# A helical minibinder against a YybH family protein

The target is a YybH family protein from Salegentibacter, and the sequence used here may represent one domain of it.

Target sequence: MKNSISLLMFILLISLSVHSQTAPANSANVEDVIHERTQMMVQKINDGDHKSFASFFAEDATMKLTGTEAFTGREAIAEAHRPMTENGMQIEIESDEIFYNEDFVTETGSYKIFTADGEQVDYGDFMTLWKNIDGNWQIYRDVISSSGK

The binder is a minibinder of 74 residues with three helices.

Starting sequence: DDDDDDEEEEEDARIRKALLARLRAELPKATPAQRARILRQIKFVESRPSGPLFKMQMAAVAAGLEAIKRENAQ

Co-folded model of the target and the binder:
Amino acid sequence: MKNSISLLMFILLISLSVHSQTAPANSANVEDVIHERTQMMVQKINDGDHKSFASFFAEDATMKLTGTEAFTGREAIAEAHRPMTENGMQIEIESDEIFYNEDFVTETGSYKIFTADGEQVDYGDFMTLWKNIDGNWQIYRDVISSSGK
Amino acid sequence: DDDDDDEEEEEDARIRKALLARLRAELPKATPAQRARILRQIKFVESRPSGPLFKMQMAAVAAGLEAIKRENAQ
């Protein structure tokens, strides 16, 4: 509860002061849903559960990480993250912008990756395309741009 | 702590060697476009330092190779 409530309050304050976006009332509700799903997904990877992390992705989702070929599917996404969870690494994600249109949301933001001991070892930006599939928001395309090299 | 770092570097070296062998084994089977992509992945794997991100980076390379191989299965 603390992380979800704190993140929501923090995001609302930042949105009012930094990036003013005029959106329909339905868009505001969708923004809250996407922010909550992003944090739930992050919690799964931080808890060491790479398979539950991957379940936030559509079955045919495509992920592109810096420097590697794109890959598709929940199994591939889970396996790509298994070493991270096995080593107890932690991700922090800060959502920045949400663009909602019908059955799609584009979420942008930044991330940091830490070792289990708390040392930051990567950071960067992301752009995630969410798709509403039968009433469930799932990640359809995910692009991660590392700035840590 | 020092012993753990040495063991991780040795494990990373084994992972790198195995993954490079997997990548190279796919070159004869690849189309010209796939060959270029695999060669870039070999260069990426060769250039990554051992450390906390290494295994995640290698897992992502492996996932990308499997995606390339699936293109041929269609």
């Amino acid at each position: 509860m603390k992380n979800s409530i704190s993140l929501l309050m923090f995001i609302l304050l930042i949105s009012l002061s930094v990036h003013s976006q005029t959106a329909p009332a339905n868009s505001a509700n969708v923004e809250d849903v996407i922010h909550e799903r992003t944090q739930m997904m992050v919690q799964k990877i931080n808890d060491g559960d790479h398979k539950s992390f991957a379940s936030f992705f559509a079955e045919d989702a495509t992920m592109k990480l810096t420097g590697t070929e794109a890959f598709t599917g929940r199994e591939a996404i889970a396996e790509a993250h298994r070493p991270m969870t096995e080593n107890g690494m932690q991700i922090e994600i800060e959502s920045d912008e949400i663009f909602y249109n019908e059955d799609f949301v584009t979420e942008t933001g930044s991330y940091k990756i830490f070792t289990a001991d708390g040392e930051q070892v990567d950071y960067g930006d992301f752009m995630t395309l969410w798709k509403n599939i039968d009433g469930n928001w799932q990640i359809y395309r995910d692009v991660i741009s590392s700035s840590g090299k | 702590d020092d012993d753990d770092d040495d063991e991780e570097e040795e494990e990373d070296a084994r992972i790198r060697k195995a993954l490079l062998a997997r990548l190279r084994a796919e070159l004869p089977k690849a189309t010209p476009a796939q060959r270029a992509r695999i060669l870039r992945q070999i260069k990426f794997v060769e250039s990554r330092p051992s450390g906390p991100l290494f295994k995640m980076q290698m897992a992502a390379v492996a996932a990308g190779l499997e995606a390339i191989k699936r293109e041929n299965a269609q």

The site on the target comprises a loop from T66 to T72, a helix around A80 and a patch around V121. Binder helix 2 meets the loop, while helix 3 extends across all three regions. All structures here are models, and every effect on binding is a prediction drawn from them, not a measurement.

Each variant is compared with the reference, the best design up to that point. Mutations are always in the binder.

## Helix 3 along the target surface

The first variant is A63->M/R70->Y. In the starting design, A63 rests against the target's F71, and R70 only grazes its T72. According to the prediction, the variant binds far worse than the reference. No reliable complex emerges. Methionine may need more room than the alanine site offers, although the change at 70 could also be responsible.

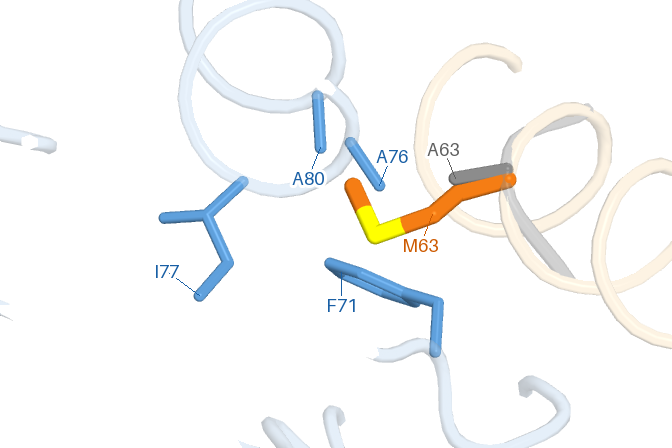
A63->M overlaid on the reference pose near target F71, A76 and A80, with the old side chain gray, the new one orange and target residues blue. In every panel, a dashed line is a polar contact in that particular model; the text counts only contacts that most of the models share.

L53->G/A60->S alters a leucine lying on the target's V121 and D122 and an alanine facing its T68. For predicted binding, the pair is highly detrimental, and the binder's placement becomes uncertain. Glycine gives up the leucine's nonpolar surface and tends to destabilize helices, while serine puts a hydroxyl into a packing contact. Either could matter.

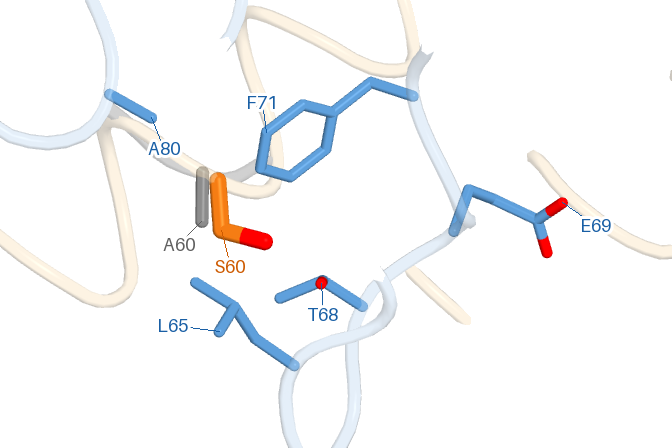
A60->S overlaid on the reference pose, with target L65, T68 and F71.

## Helix 2, the connecting loop and their neighbors

In Q41->M/P52->G, the original glutamine hydrogen-bonds to the backbone of target G67 and lies against T68 and E69. The proline, in the loop before helix 3, touches target T115 and V121. With these mutations, computed binding comes out much weaker, with no dependable pose. Methionine cannot reproduce the amide's hydrogen bond, and glycine probably loosens a loop that proline restrains.

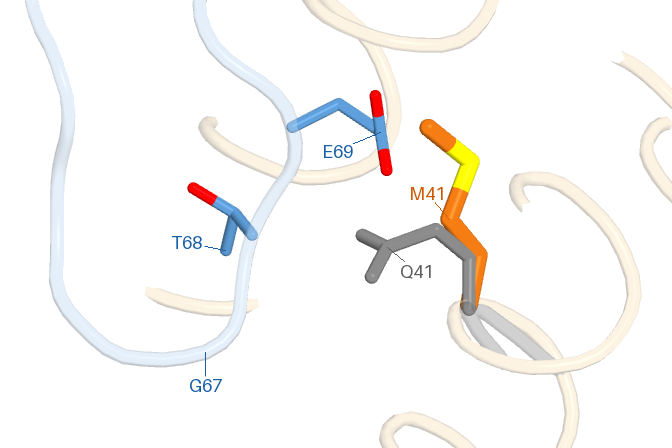
Q41->M overlaid on the reference pose beside target G67, T68 and E69.

P52->W/A60->W places tryptophans where proline meets the target's T115 and V121 and alanine meets its T68. This variant is predicted to bind far more loosely, and the model cannot settle on an arrangement. A large ring adds useful surface only if there is space for it, and one or both sites may lack that space.

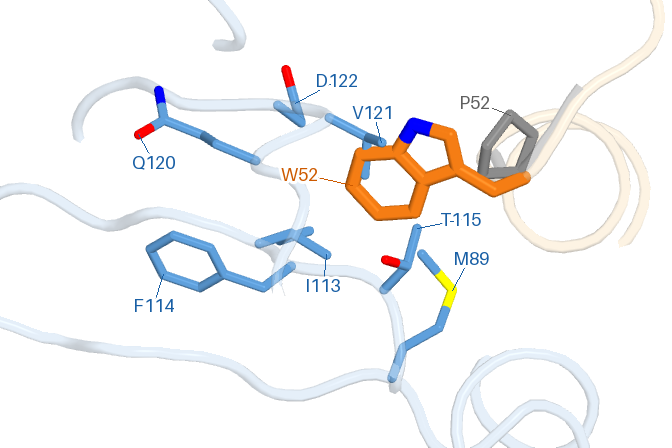
P52->W overlaid on the reference pose near target I113, T115 and V121.

R14->K/L53->P changes a helix 1 arginine with no lasting target contact, along with the leucine on target V121 and D122. Built from the reference, it is expected to be much the weaker binder. Its docking is unresolved. Proline lacks leucine's reach and may distort the start of helix 3, though the two mutations are not tested separately.

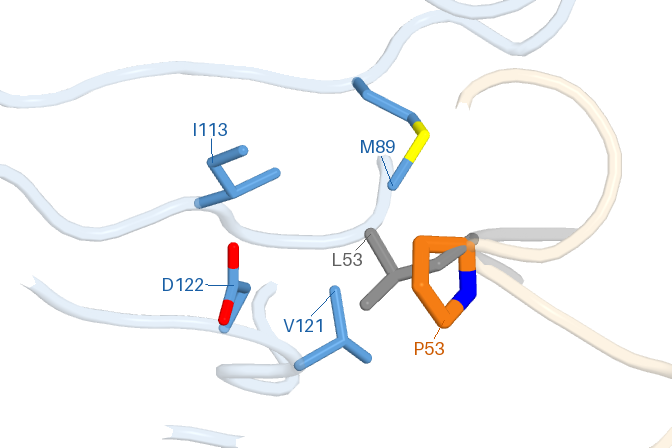
L53->P overlaid on the reference pose near target I113, V121 and D122.

L53->F/A60->T enlarges both the residue on the target's V121 and D122 and the one on its T68. Predicted affinity worsens sharply, and no credible complex forms. Phenylalanine preserves hydrophobicity but differs from leucine in shape, and threonine branches close to the backbone, so a poor fit is plausible at either position.

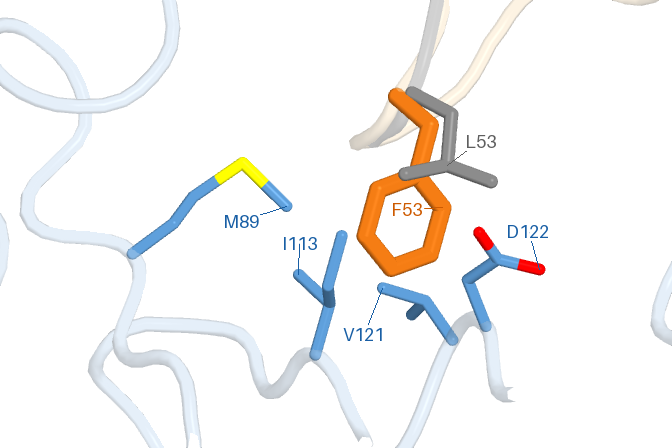
L53->F overlaid on the reference pose, with target M89, V121 and D122.

F44->L/R70->I replaces the ring that covers target G67 and T68 and the arginine at the edge of target T72. The prediction has this variant binding far worse than the reference, without a trustworthy pose. Glycine leaves the target backbone exposed, and a flat ring may cover it better than leucine does. The loss of arginine's charge and reach is another candidate.

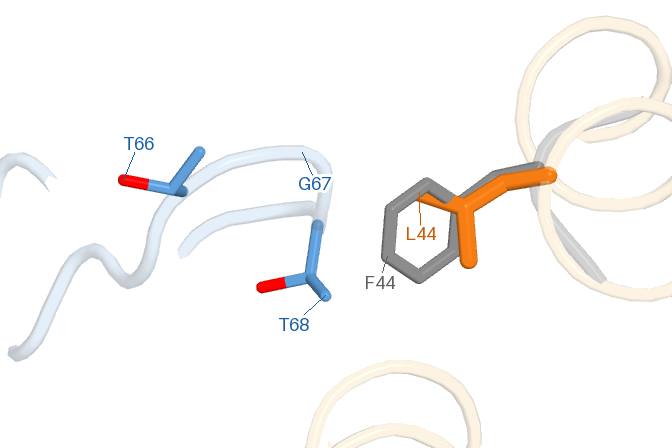
F44->L overlaid on the reference pose against target T66, G67 and T68.

F44->V/P52->F takes the ring away from the target's G67 and T68 and introduces one where proline touches its T115 and V121. The combination is strongly detrimental to modelled binding, leaving the binder without a clear position. Valine may be too short to reach the target loop, and phenylalanine, like glycine and tryptophan, lacks proline's backbone constraint.

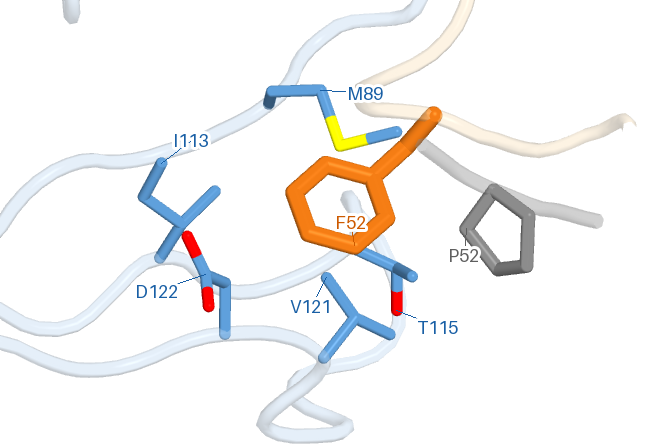
P52->F near target T115, V121 and D122.

Q41->H/A60->T changes the glutamine bonded to the target's G67 backbone and the alanine beside its T68. Here computed binding comes out far weaker than for the reference. No convincing geometry is found. Histidine can donate a hydrogen bond, but perhaps not from the position glutamine reaches, and threonine may crowd position 60.

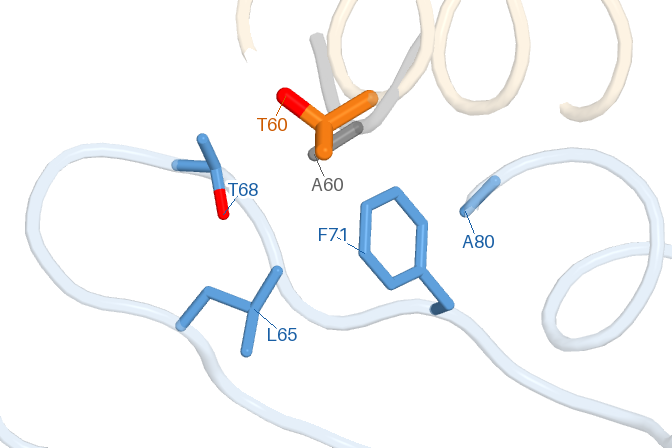
A60->T among target L65, T68, F71 and A80.

## The two ends of helix 3

R14->K/M56->Y combines a change at the noncontacting arginine with one at the methionine that touches target M84. The variant is predicted to bind more tightly and becomes the reference, so both mutations are carried forward.

K14 makes no lasting contact either. Y56 retains the contact with target M84, adds packing against L65, A80 and H81, and hydrogen-bonds to H81. Tyrosine's ring and hydroxyl suit a nonpolar recess that contains a polar partner. This is a plausible explanation for the gain, although a contribution from K14 cannot be excluded.

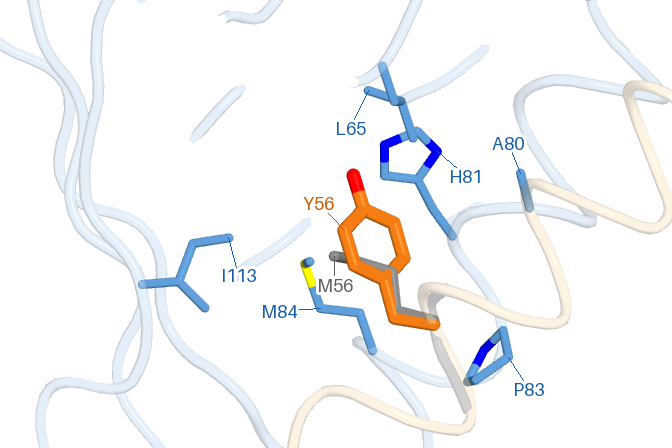
M56->Y among target L65, A80, H81 and M84.

K55->A/A67->T replaces a lysine that in this reference only brushes the target's P83 and N87, and an alanine lying on its F71. The variant is expected to be the stronger binder. It becomes the reference, keeping K14 and Y56 and adding A55 and T67.

A55 sits against target P83, while T67 preserves the F71 contact and hydrogen-bonds to the target's T72 backbone. Elsewhere, binder A60 gains a contact with F71 and binder A63 one with A76, though binder R37 loses its salt bridge to target E69. Helix 3 appears to seat more closely, but the credit cannot be divided between the mutations.

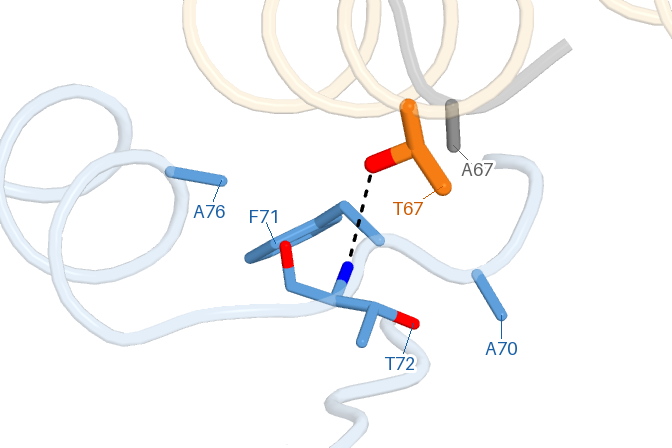
A67->T beside target F71, T72 and A76.

A60->D/T67->A alters the alanine now touching target T68 and F71 and the threonine bonded to the target's T72 backbone. Predicted affinity falls steeply, and the pose is no longer reliable. Earlier references accommodate alanine at 67, so suspicion falls on burying a larger, charged residue at 60, though the lost hydrogen bond may add to the cost.

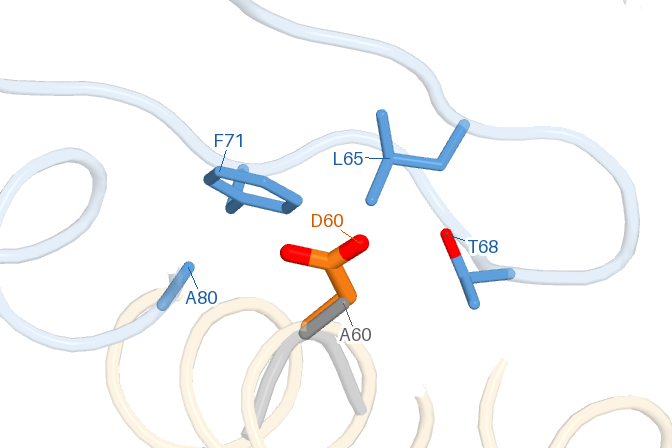
A60->D overlaid on the reference pose near target T68, F71 and A80.

## The target loop and the face of helix 3

F44->L/L53->A trims the residue covering the target's G67 and T68 and the one resting on its V121 and D122. According to the prediction, the variant binds much worse than the reference. The model finds no firm placement, perhaps because packing is reduced at two separate parts of the site.

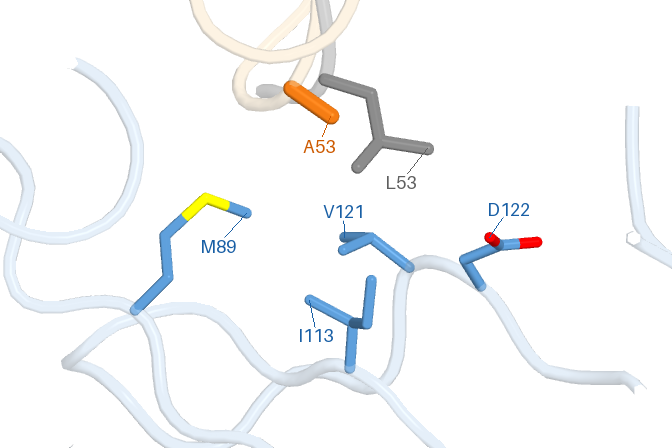
L53->A overlaid on the reference pose near target I113, V121 and D122.

R40->I/A63->Y replaces an arginine that forms a salt bridge with target E69 in this reference, and the alanine against target F71 and A76. For computed binding, the pair is severely detrimental, and no well-defined complex results. Isoleucine cannot pair with a carboxylate, and tyrosine at 63, like methionine, may hold the helix off the surface.

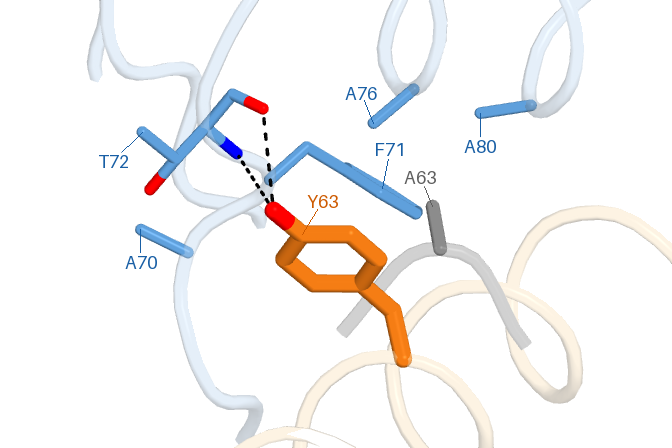
A63->Y near target F71, T72 and A76.

A55->K/A60->L restores lysine where alanine touches the target's P83 and enlarges the alanine on its T68 and F71. With both changes, predicted binding comes out far weaker, and the docking is uncertain. Earlier references carry K55, which makes crowding by L60 the likelier cause. Every replacement tried at 60, polar or nonpolar, is bigger than alanine.

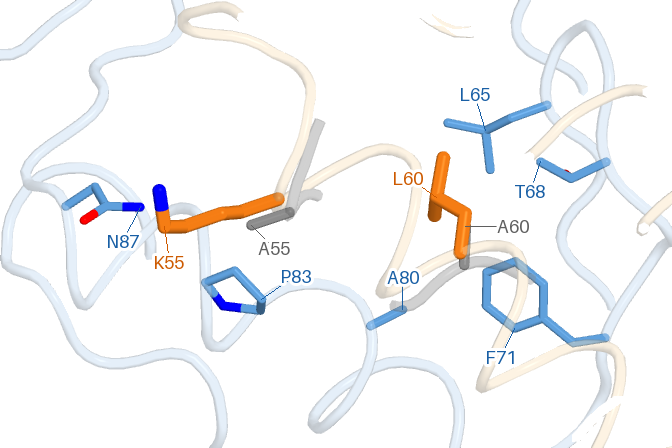
A55->K/A60->L with target T68, F71, P83 and N87.

Y56->I/T67->Y changes the residues that hydrogen-bond to the target's H81 and T72 and pack against its M84 and F71. This variant is expected to bind much more loosely. It has no credible pose. Isoleucine offers neither ring nor hydroxyl, and tyrosine at 67 probably carries its hydroxyl too far out to stand in for threonine's.

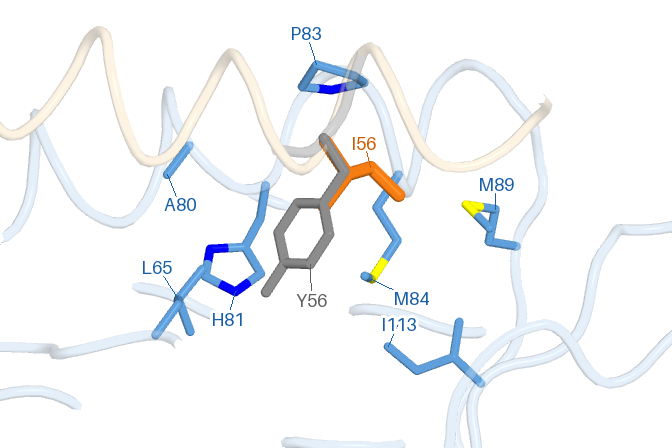
Y56->I overlaid on the reference pose near target L65, H81 and M84.

R40->Q/L53->A neutralizes the arginine paired with target E69 and shortens the leucine on target V121 and D122. Derived from the same reference, it is predicted to be by far the weaker binder. It adopts a different pose, in which Q40 hydrogen-bonds to target E86 and A53 touches target F71. These contacts probably reflect the loss of the original anchoring rather than a useful substitute for it.

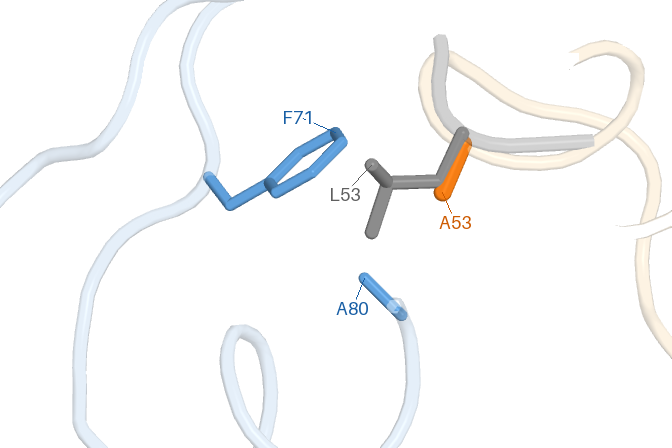
L53->A beside target F71 and A80, with the reference binder overlaid on the new pose.

Y56->F/T67->D removes the hydroxyl from the tyrosine bonded to target H81 and puts a charge in place of the threonine on target F71 and T72. Modelled affinity drops heavily, and no dependable arrangement remains. Phenylalanine keeps the ring but not the hydrogen bond, while aspartate may be poorly suited to an aromatic neighbor. The pairing leaves the value of the tyrosine hydroxyl itself unresolved.

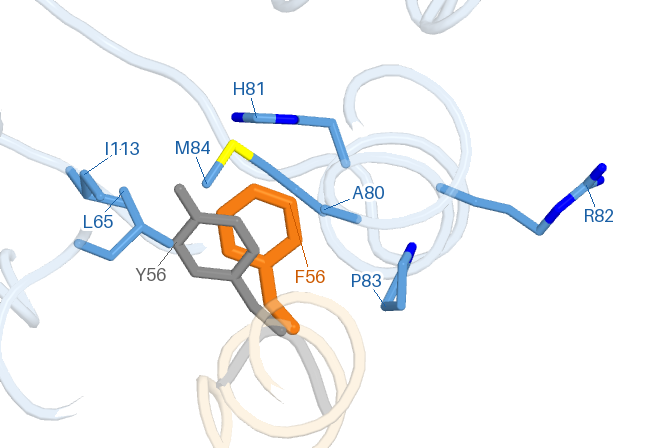
Y56->F overlaid on the reference pose near target A80, H81 and M84.

R48->L/R70->D changes a loop arginine that just reaches the target's K149 and the arginine that now hydrogen-bonds to its T72 backbone. The prediction has the variant binding far worse than the reference, with its position undetermined. Aspartate, like tyrosine and isoleucine, is unlikely to reproduce arginine's long-reaching contact. The faint contact of R48 says little about its share.

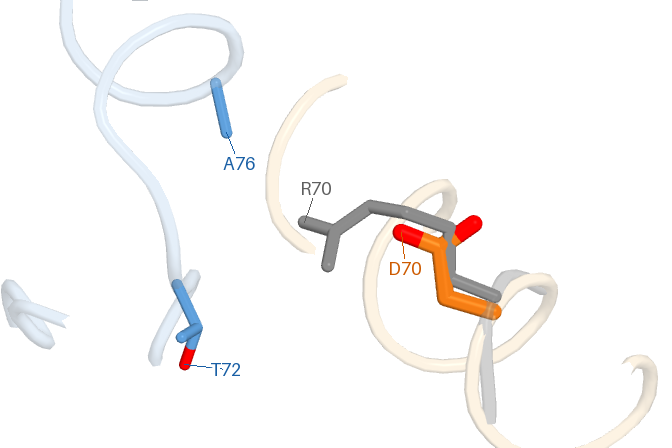
R70->D overlaid on the reference pose near target T72 and A76.

## The interface as a whole

The best design carries R14->K/K55->A/M56->Y/A67->T. It is predicted to bind better than the starting design, and its interface is modelled with confidence.

Final sequence: DDDDDDEEEEEDAKIRKALLARLRAELPKATPAQRARILRQIKFVESRPSGPLFAYQMAAVAAGLETIKRENAQ

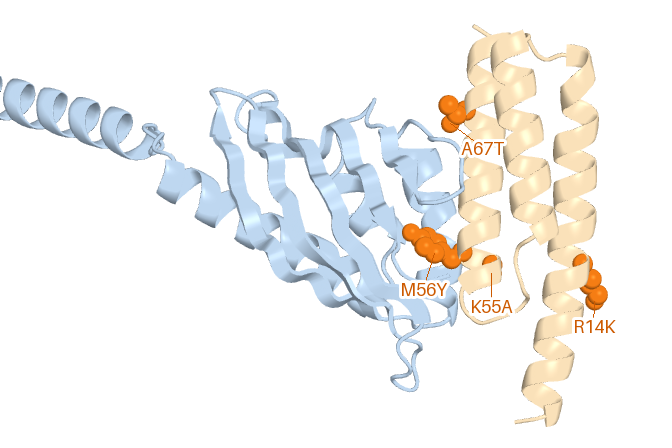
The final complex, with the target pale blue, the binder pale orange and the side chains that differ from the start as orange spheres.

Because every variant changes two residues, preferences at single positions remain inferences. On helix 3, the predictions favor a face of alanines at 55, 59, 60 and 63, lying close against the target's T68, F71, A76, A80 and P83. Tyrosine at 56 packs among target L65, A80 and M84 and bonds to H81. Near the helix's other end, the small hydroxyl-bearing T67 and the long R70 both bond to the target's T72 backbone.

Binder P52 and L53 supply a rigid turn and an aliphatic side chain for the patch around target V121. On helix 2, the models favor the flat ring of F44 over target G67 and T68, with R37, Q41 and the salt-bridging R40 around target E69.

The changes to avoid, on these predictions, are anything larger than alanine at 60 or 63, a different shape at 44, 52 or 53, and the loss of the polar groups found at 40, 41, 56, 67 and 70.